Side-chain replacements in a minibinder against an actinomycete head-to-tail stopper

The site on the head-to-tail stopper from Actinomycetes poses a mixed chemical problem. Small side chains on strands lie among nonpolar loop residues and charges of both signs, so a binder must bury some surface while satisfying the polar groups beside it. All structures and binding effects described here are predictions, and none has been measured.

Target sequence, possibly one domain of the protein: MRIDSPLPFHGNVVWLTREQGGRDTGPPPTPPDQDYAATGFVPPANATTGLASIVLRVQDRKAWRSPADAAWLVADNVPPHRVTDGDVIVLTEGRREVGYFHVEFVDPVV

Starting binder, 77 residues: METEKEKIERLVREFAEYAKKYKPELWEDFQKEGVVDEDDEAANSAYSYFIPAFAYEVGREPTEEEAERLFLEALRQ

Predicted structure:
């Protein structure tokens, strides 16, 4: 999928290696015309208390670390899904933690 | 106007097509074994696509029970 909505979270994604418990084959092979879609949570919440669907538009899809923009698909930006400048979103695929999205800044609420 | 039930039924059919096309070993292994290996990357990748696809099409997060049940239902197609 590729969403038309604004992606208000701006930062960098860092993918976990297989040895770190992440993907076996490297960064997700998202086609250039699509957004990466998964789930995530924002500590101190966890996958039980704060899981929500997220999309990332990753600039360099082959890199283990890349600038990216992100958005929740349906969650509002309030607890337990609140995202602010400097936060980290833990990215999950099922039960597997696959990466971190390091939030540099969040667009102002419009 | 499409109801939530109709959206879910369409999502399940579309995801089954996706899994057969892009995850054929996962689909075939599921037919043989009837379970999903949580350590299998193809399974995790497919499940991670299903959840946000549900959210996008239906307009809400699935419950854990819904996501697990509907994901398996799609693999049974």
């Amino acid at each position: 999928m590729r969403i038309d909505s604004p992606l208000p979270f701006h930062g960098n994604v860092v993918w976990l290696t297989r040895e770190q418990g992440g993907r076996d084959t490297g960064p997700p092979p998202t086609p250039p015309d699509q957004d990466y879609a998964a789930t995530g949570f924002v500590p101190p919440a966890n996958a039980t208390t704060g899981l929500a669907s997220i999309v990332l538009r990753v600039q360099d899809r082959k890199a283990w670390r890349s600038p990216a923009d992100a958005a929740w698909l349906v969650a509002d930006n309030v607890p337990p899904h609140r995202v602010t400048d400097g936060d980290v979103i833990v990215l999950t695929e099922g039960r597997r933690e696959v990466g971190y999205f390091h939030v540099e800044f969040v667009d102002p609420v419009v | 106007m499409e109801t939530e039930k109709e959206k879910i039924e369409r999502l399940v059919r579309e995801f089954a097509e996706y899994a057969k096309k892009y995850k054929p070993e996962l689909w075939e292994d599921f037919q043989k074994e009837g379970v999903v290996d949580e350590d299998d990357e193809a399974a995790n990748s497919a499940y991670s696509y299903f959840i946000p696809a549900f959210a996008y099409e239906v307009g809400r997060e699935p419950t854990e029970e819904e996501a697990e049940r509907l994901f398996l239902e799609a693999l049974r197609q």

The binder meets the target mainly through its third helix and the flanking loops. Each trial modifies the running best, initially the starting design, and is compared with it. Replacements always refer to the binder and are carried forward only where stated.

Trial 1. Glu41Gln/Arg60Trp alters a third-helix glutamate, which lies against target Arg23 and Asp24 and hydrogen-bonds to Thr25 and the Asp24 backbone, and a loop arginine that grazes target Val74. The pair is expected to reduce affinity. Gln41 retains only packing on Asp24, while Trp60 remains peripheral. The lost hydrogen bonds may outweigh relief from the nearby like charge, although neither replacement is isolated.

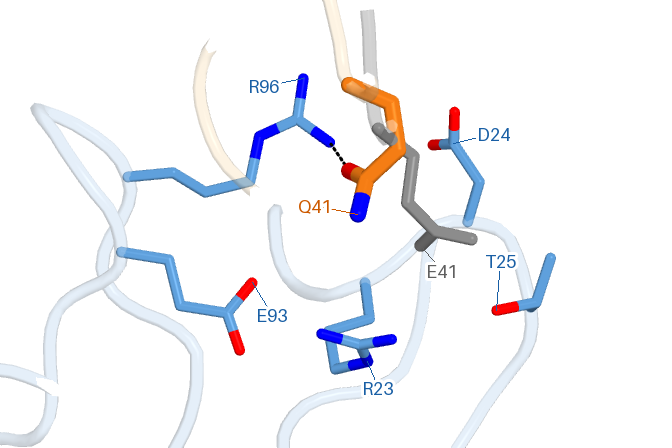
Glu41Gln near target Arg23, Asp24 and Thr25, with the old side chain gray, the new one orange and target residues blue. Only one of the repeated predictions is pictured each time, with dashes for its possible hydrogen bonds; the discussion ignores those that don't recur across predictions.

Trial 2. Glu61Phe replaces a residue in the loop after the third helix that contacts target Ala52, Ser53 and Val74 and hydrogen-bonds to the backbone and side chain of that serine. The variant underperforms severely in silico. No reliable binding mode emerges, plausibly because a phenyl ring cannot supply those bonds.

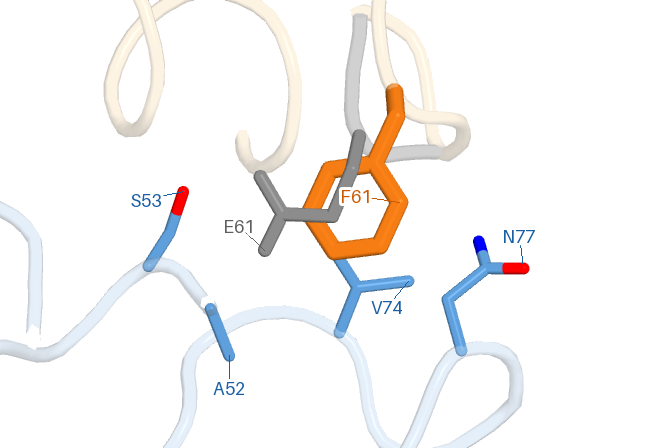
Glu61Phe with target Ala52, Ser53 and Val74.

Trial 3. Pro52Glu/Tyr56Arg changes third-helix residues that rest on target Ala37 and Ala38, and on target Met1 and Ile3, respectively. Affinity is expected to fall. Glu52 keeps only Ala37, and Arg56 trades Ile3 for Leu73. Binder Asn44 gains backbone bonds to target Gly94 and Arg95, but binder Glu41 loses its bond to Thr25. Both new charges face nonpolar surface, which probably compensates poorly for their desolvation.

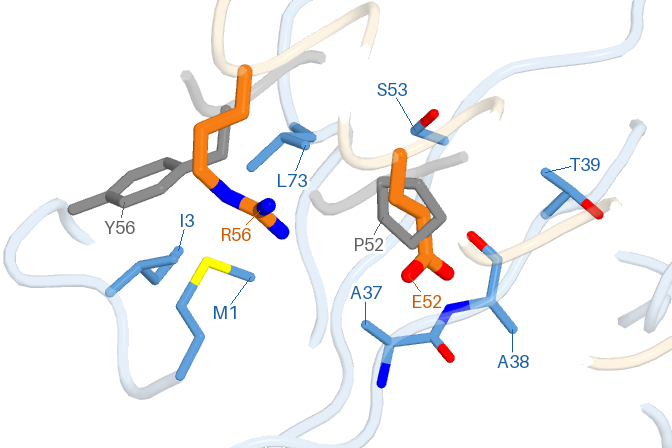
Pro52Glu/Tyr56Arg with target Met1, Ile3, Ala37, Ala38 and Leu73.

Trial 4. Glu61Asn puts a shorter, neutral side chain at the position bonded to target Ser53. It underperforms in silico. Asn61 still bonds to the serine side chain but loses the backbone bond and surrounding packing, suggesting that polarity without glutamate's reach or charge is insufficient.

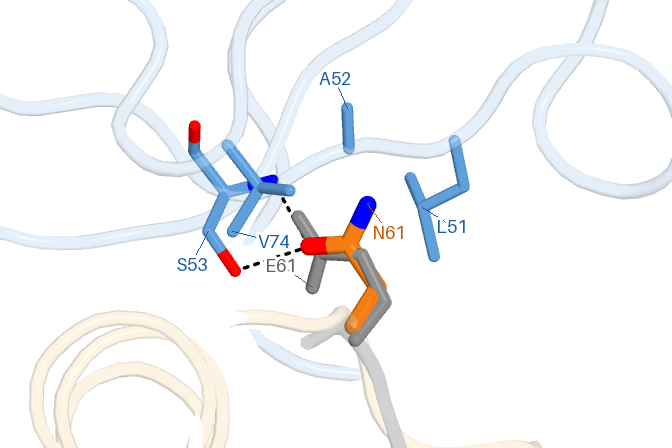
Glu61Asn with target Ala52, Ser53 and Val74.

Trial 5. Pro52Lys/Glu61Ser alters both the contact with target Ala37 and Ala38 and the bonds to target Ser53. A large reduction in affinity is expected. The complex cannot be modelled with confidence; either a charge over the alanines or a shortened residue 61 could be responsible.

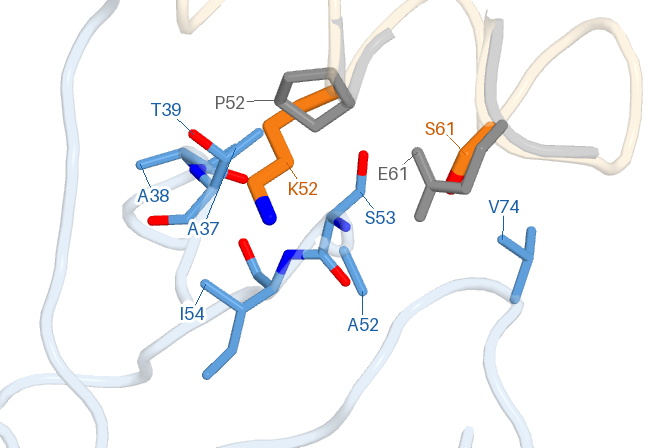
Pro52Lys/Glu61Ser laid onto the earlier design's pose, with target Ala37, Ala38 and Ser53.

Trial 6. Ala53Gly removes a third-helix methyl group that only brushes target Met1. Predicted affinity is essentially unchanged. The contact stays marginal, and binder Ser48 gains a bond to the target Gly94 backbone. The methyl apparently contributes little.

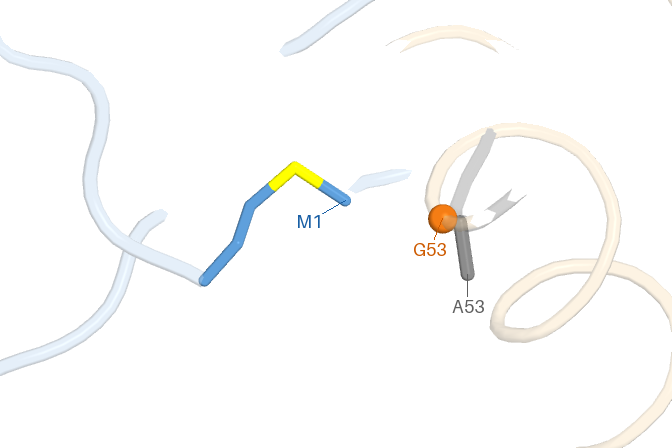
Ala53Gly beside target Met1.

Trial 7. Tyr49Ala/Ala53Tyr moves an aromatic ring one turn along the third helix, from a position without consistent target contact to one at the edge of target Met1. In silico, the variant is level with the running best. Ala49 grazes target Ala37 and Tyr53 scarcely reaches Met1. Both replacements may be neutral, or their effects may cancel.

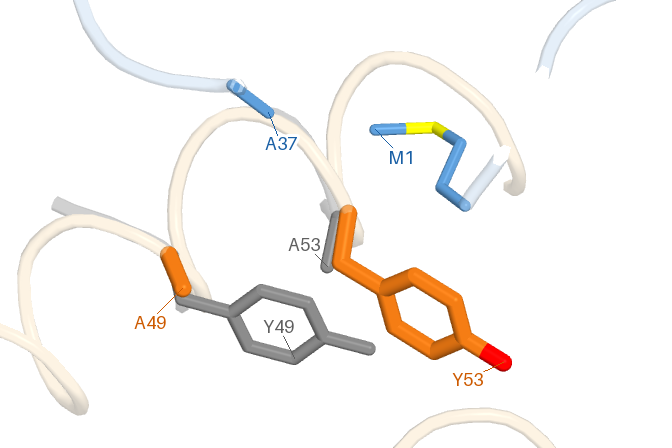
Tyr49Ala/Ala53Tyr with target Met1 and Ala37.

Trial 8. Glu41Arg/Tyr47Met reverses the charge facing target Arg23, Asp24 and Thr25 and replaces a third-helix ring lying on target Gly94. Affinity is expected to stay about the same. Arg41 forms a salt bridge with Asp24 and bonds to the Gly22 backbone, but approaches the like charge of Arg96. Met47 still covers Gly94, and binder Asn44 bonds to the target Arg95 backbone. One polar network seems to substitute for another.

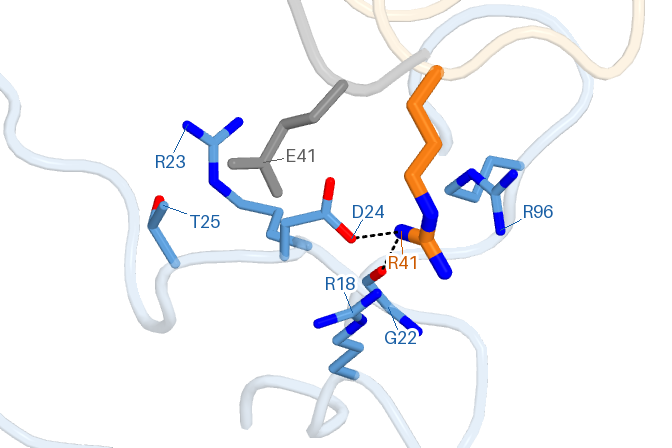
Glu41Arg with target Gly22, Asp24 and Arg96.

Trial 9. Glu41Asp/Ala55Val shortens the acid bonded to target Asp24 and Thr25 and enlarges a third-helix residue packed against target Val74. The pair underperforms by a wide margin in silico. With no dependable structure, the cause is uncertain: aspartate may fall short of its partners, or the branched valine may crowd Val74.

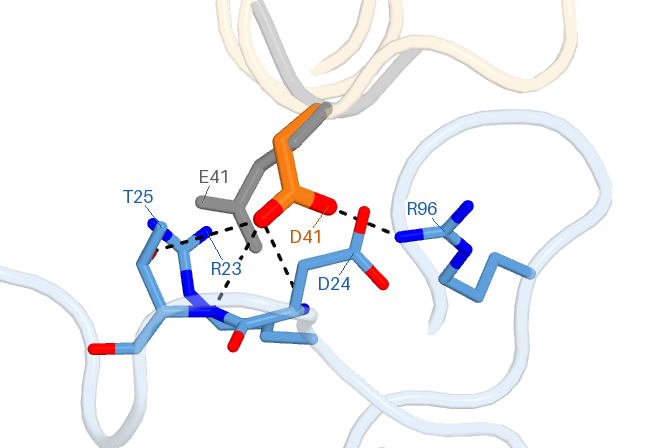
Glu41Asp with target Arg23, Asp24 and Thr25.

Trial 10. Ala53Tyr enlarges the residue at the edge of target Met1, this time leaving binder Tyr49 in place. The replacement is expected to enhance affinity and enters the running best. Tyr53 now packs against Met1, whose flexible thioether side chain suits an aromatic partner. Comparison with trial 7 suggests that the gain depends on Tyr49.

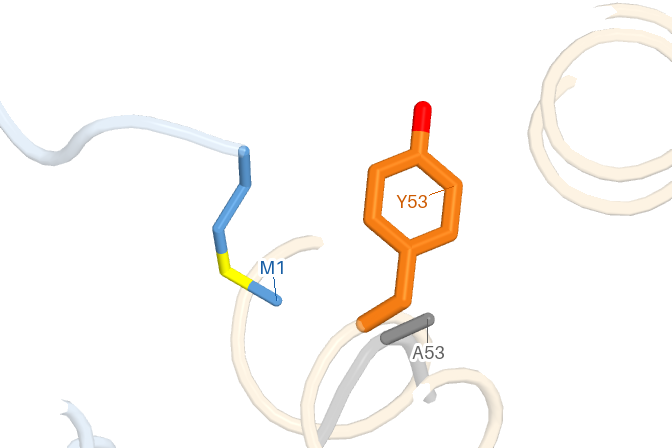
Ala53Tyr beside target Met1.

Trial 11. Glu41Tyr/Ile51Gln replaces the glutamate, which now bonds to target Asp24 and Thr25 and pairs with Arg96, and a third-helix isoleucine that skims target Thr39 and Ser53. This combination underperforms in silico. Tyr41 lies on Arg23 and Asp24 without the polar bonds, and Gln51 contacts Thr39. Binder Tyr22 loses target Pro31, and binder Tyr49 loses its packing on Met1 and Ala37. The cost may therefore be spread across the interface.

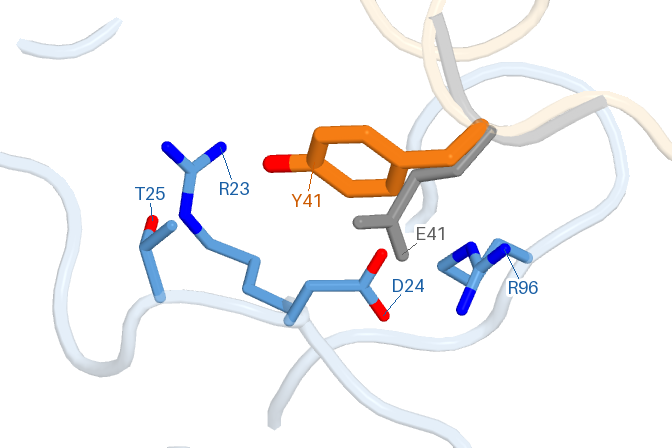
Glu41Tyr with target Arg23, Asp24, Thr25 and Arg96, the old binder laid onto the new pose.

Trial 12. Glu33Asn/Asn44Arg changes a second-helix residue without lasting target contact and a third-helix residue that just reaches target Glu93. The variant outperforms the running best in silico, and both replacements are carried forward. Asn33 makes no stable contact, whereas Arg44 packs along target Glu93 and Arg96 despite the latter's like charge. The longer side chain is a plausible source of the gain, but the two effects are not separated.

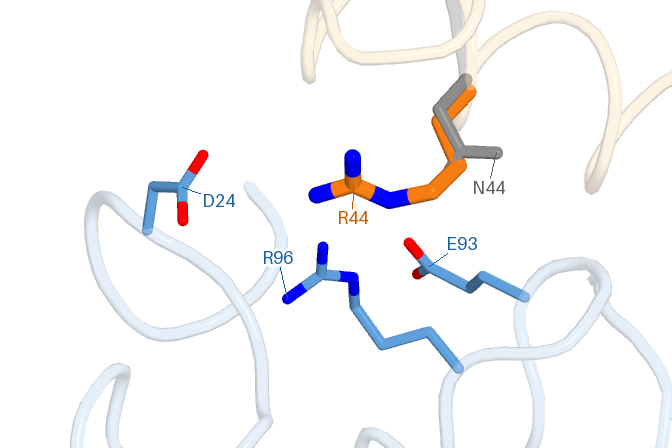
Asn44Arg with target Asp24, Glu93 and Arg96.

Trial 13. Glu61Ala truncates the side chain that contacts target Ala52 and bonds to target Ser53. Affinity is expected to drop sharply. No credible complex is obtained. Since alanine adds no bulk, the loss of glutamate's interactions is a likelier cause than crowding.

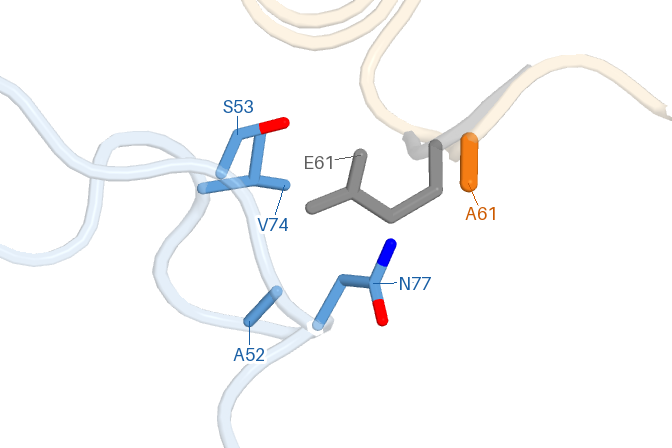
Glu61Ala with target Ala52, Ser53 and Val74.

Trial 14. Tyr56Phe/Glu61Asn removes the hydroxyl from a ring lying on target Met1, Ile3 and Leu73 and shortens the partner of target Ser53. The design underperforms heavily in silico. Phe56 preserves the ring's contacts. Asn61 touches Val74 and bonds to the serine side chain but misses its backbone, and binder Tyr22 loses target Gln34. Trial 4 implicates Asn61, although the contacts do not explain the larger penalty here.

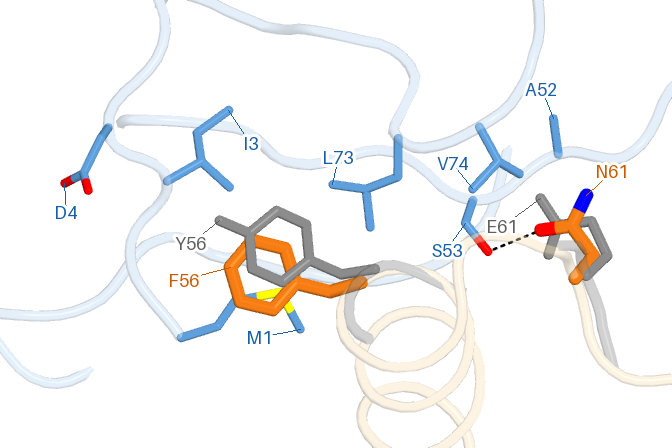
Tyr56Phe/Glu61Asn with target Met1, Ile3, Ser53, Leu73 and Val74.

Trial 15. Glu68Leu replaces a fourth-helix residue with no persistent target contact. No appreciable change in affinity is expected. Leu68 also stays clear of the target, which probably explains the indifference.

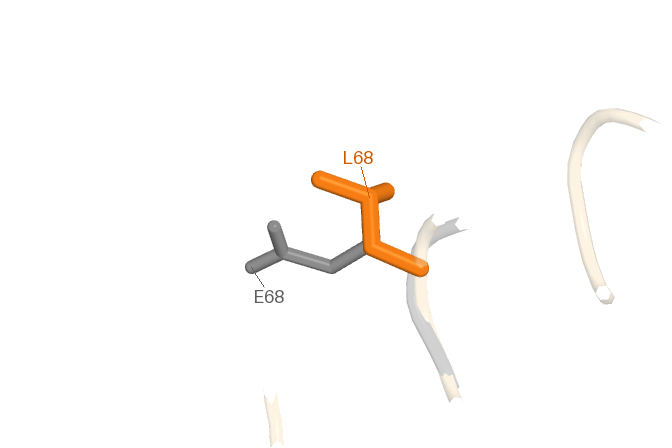
Glu68Leu, with no target residue close enough to be drawn.

Trial 16. Tyr49Lys replaces a ring that, in the running best, packs on target Met1 and Ala37 and hydrogen-bonds to the Met1 backbone. It is expected to reduce affinity. Lys49 only grazes Ala37. Binder Pro52 also loses Met1, Tyr22 loses target Gln34, and Glu41 loses a salt bridge to target Arg23. Lysine apparently reproduces neither the flat packing surface nor the placement of the hydrogen bond.

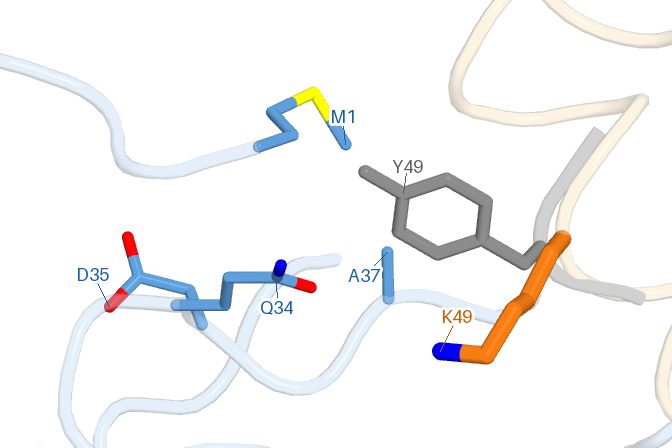
Tyr49Lys with target Met1 and Ala37.

Trial 17. Tyr49Ala strips the same ring from target Met1 and Ala37 without adding charge. This variant underperforms in silico. Ala49 hardly reaches Ala37, and binder Pro52 again loses Met1. Together with trials 7 and 10, this suggests that the tyrosines at 49 and 53 engage Met1 cooperatively.

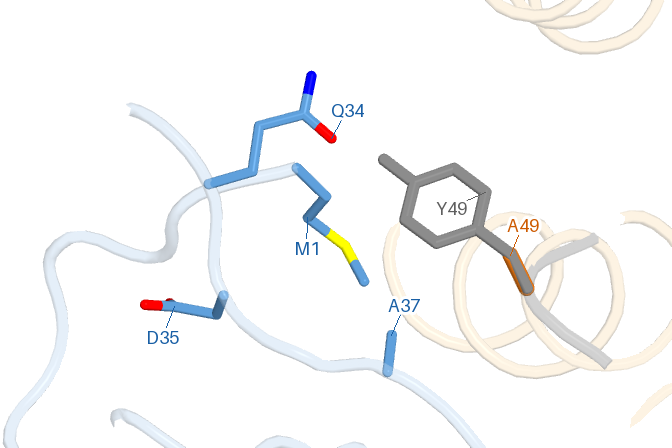
Tyr49Ala with target Met1 and Ala37.

Trial 18. Ser45Met/Ser48Lys enlarges two third-helix serines, the first marginally touching target Arg23 and Glu93 and the second resting on Glu93. The pair is expected to reduce affinity substantially. Met45 packs on Arg23, and Lys48 contacts Ala38 and Glu93 and bonds to the Ala37 backbone. Binder Ile51 gains target Thr39, but Tyr22 loses target Pro31 and Gln34, and Glu41 loses packing on Arg23. The added bulk may displace the binder despite making new contacts.

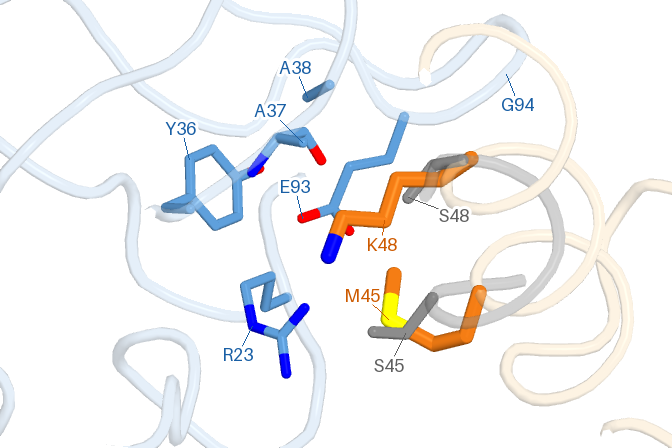
Ser45Met/Ser48Lys with target Arg23, Ala37, Ala38 and Glu93.

Trial 19. Pro52Ala replaces a proline within the third helix that touches target Met1, Ala37 and Ala38. The variant greatly outperforms the running best in silico and is retained. Binder Ala52 keeps both target alanines but not Met1. Binder Ser48 gains target Ala38 and a bond to the Gly94 backbone, and Ile51 settles on Thr39, while Tyr22 loses Gln34. Alanine restores a backbone amide hydrogen and may let a more regular helix seat against the strands, without the charge and bulk of glutamate or lysine.

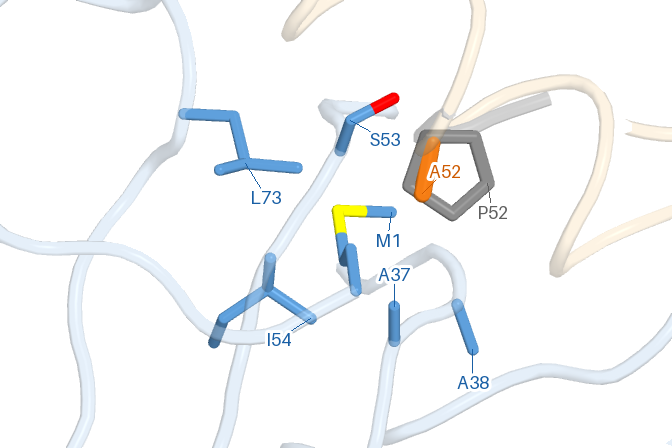
Pro52Ala with target Met1, Ala37 and Ala38.

The best design overall carries Glu33Asn/Asn44Arg/Pro52Ala/Ala53Tyr. It far outperforms the starting design in silico, and its interface is predicted with confidence.

Final sequence: METEKEKIERLVREFAEYAKKYKPELWEDFQKNGVVDEDDEAARSAYSYFIAYFAYEVGREPTEEEAERLFLEALRQ

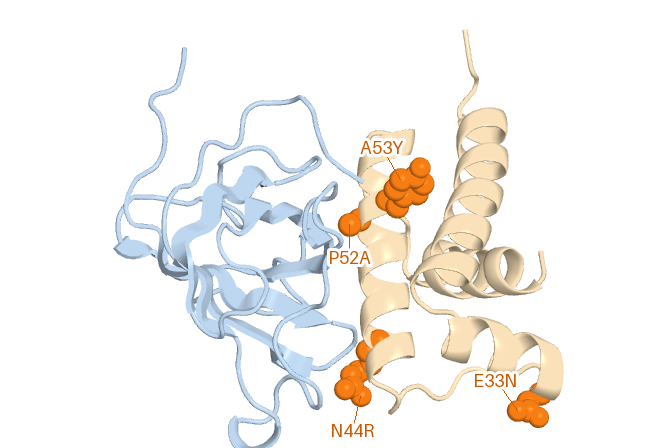
The whole final complex, with the target pale blue, the binder pale orange and side chains that differ from the start as orange spheres.

The predictions favor a helix that presents small residues to the target's strands and aromatic rings to its N-terminal region. Binder position 52 is best served by alanine over target Ala37 and Ala38. Tyr49 and Tyr53 are favored together at target Met1, with Tyr56 covering Met1, Ile3 and Leu73. In the following loop, Glu61 bonds to the backbone and side chain of target Ser53, and every variant lacking it fares worse.

Other preferences are tentative because they rest on paired replacements. Position 41 appears to want a long, charged side chain that bonds to the target's Gly22 to Thr25 loop, with glutamate retained and arginine tolerated. Arg44 lies along target Glu93 and Arg96 and, in the final model, forms a salt bridge with Asp24. The predictions argue against replacing Glu61, removing Tyr49 or keeping proline at 52 and, less firmly, against charge at 52 or 56 and added bulk at 45, 48 or 55.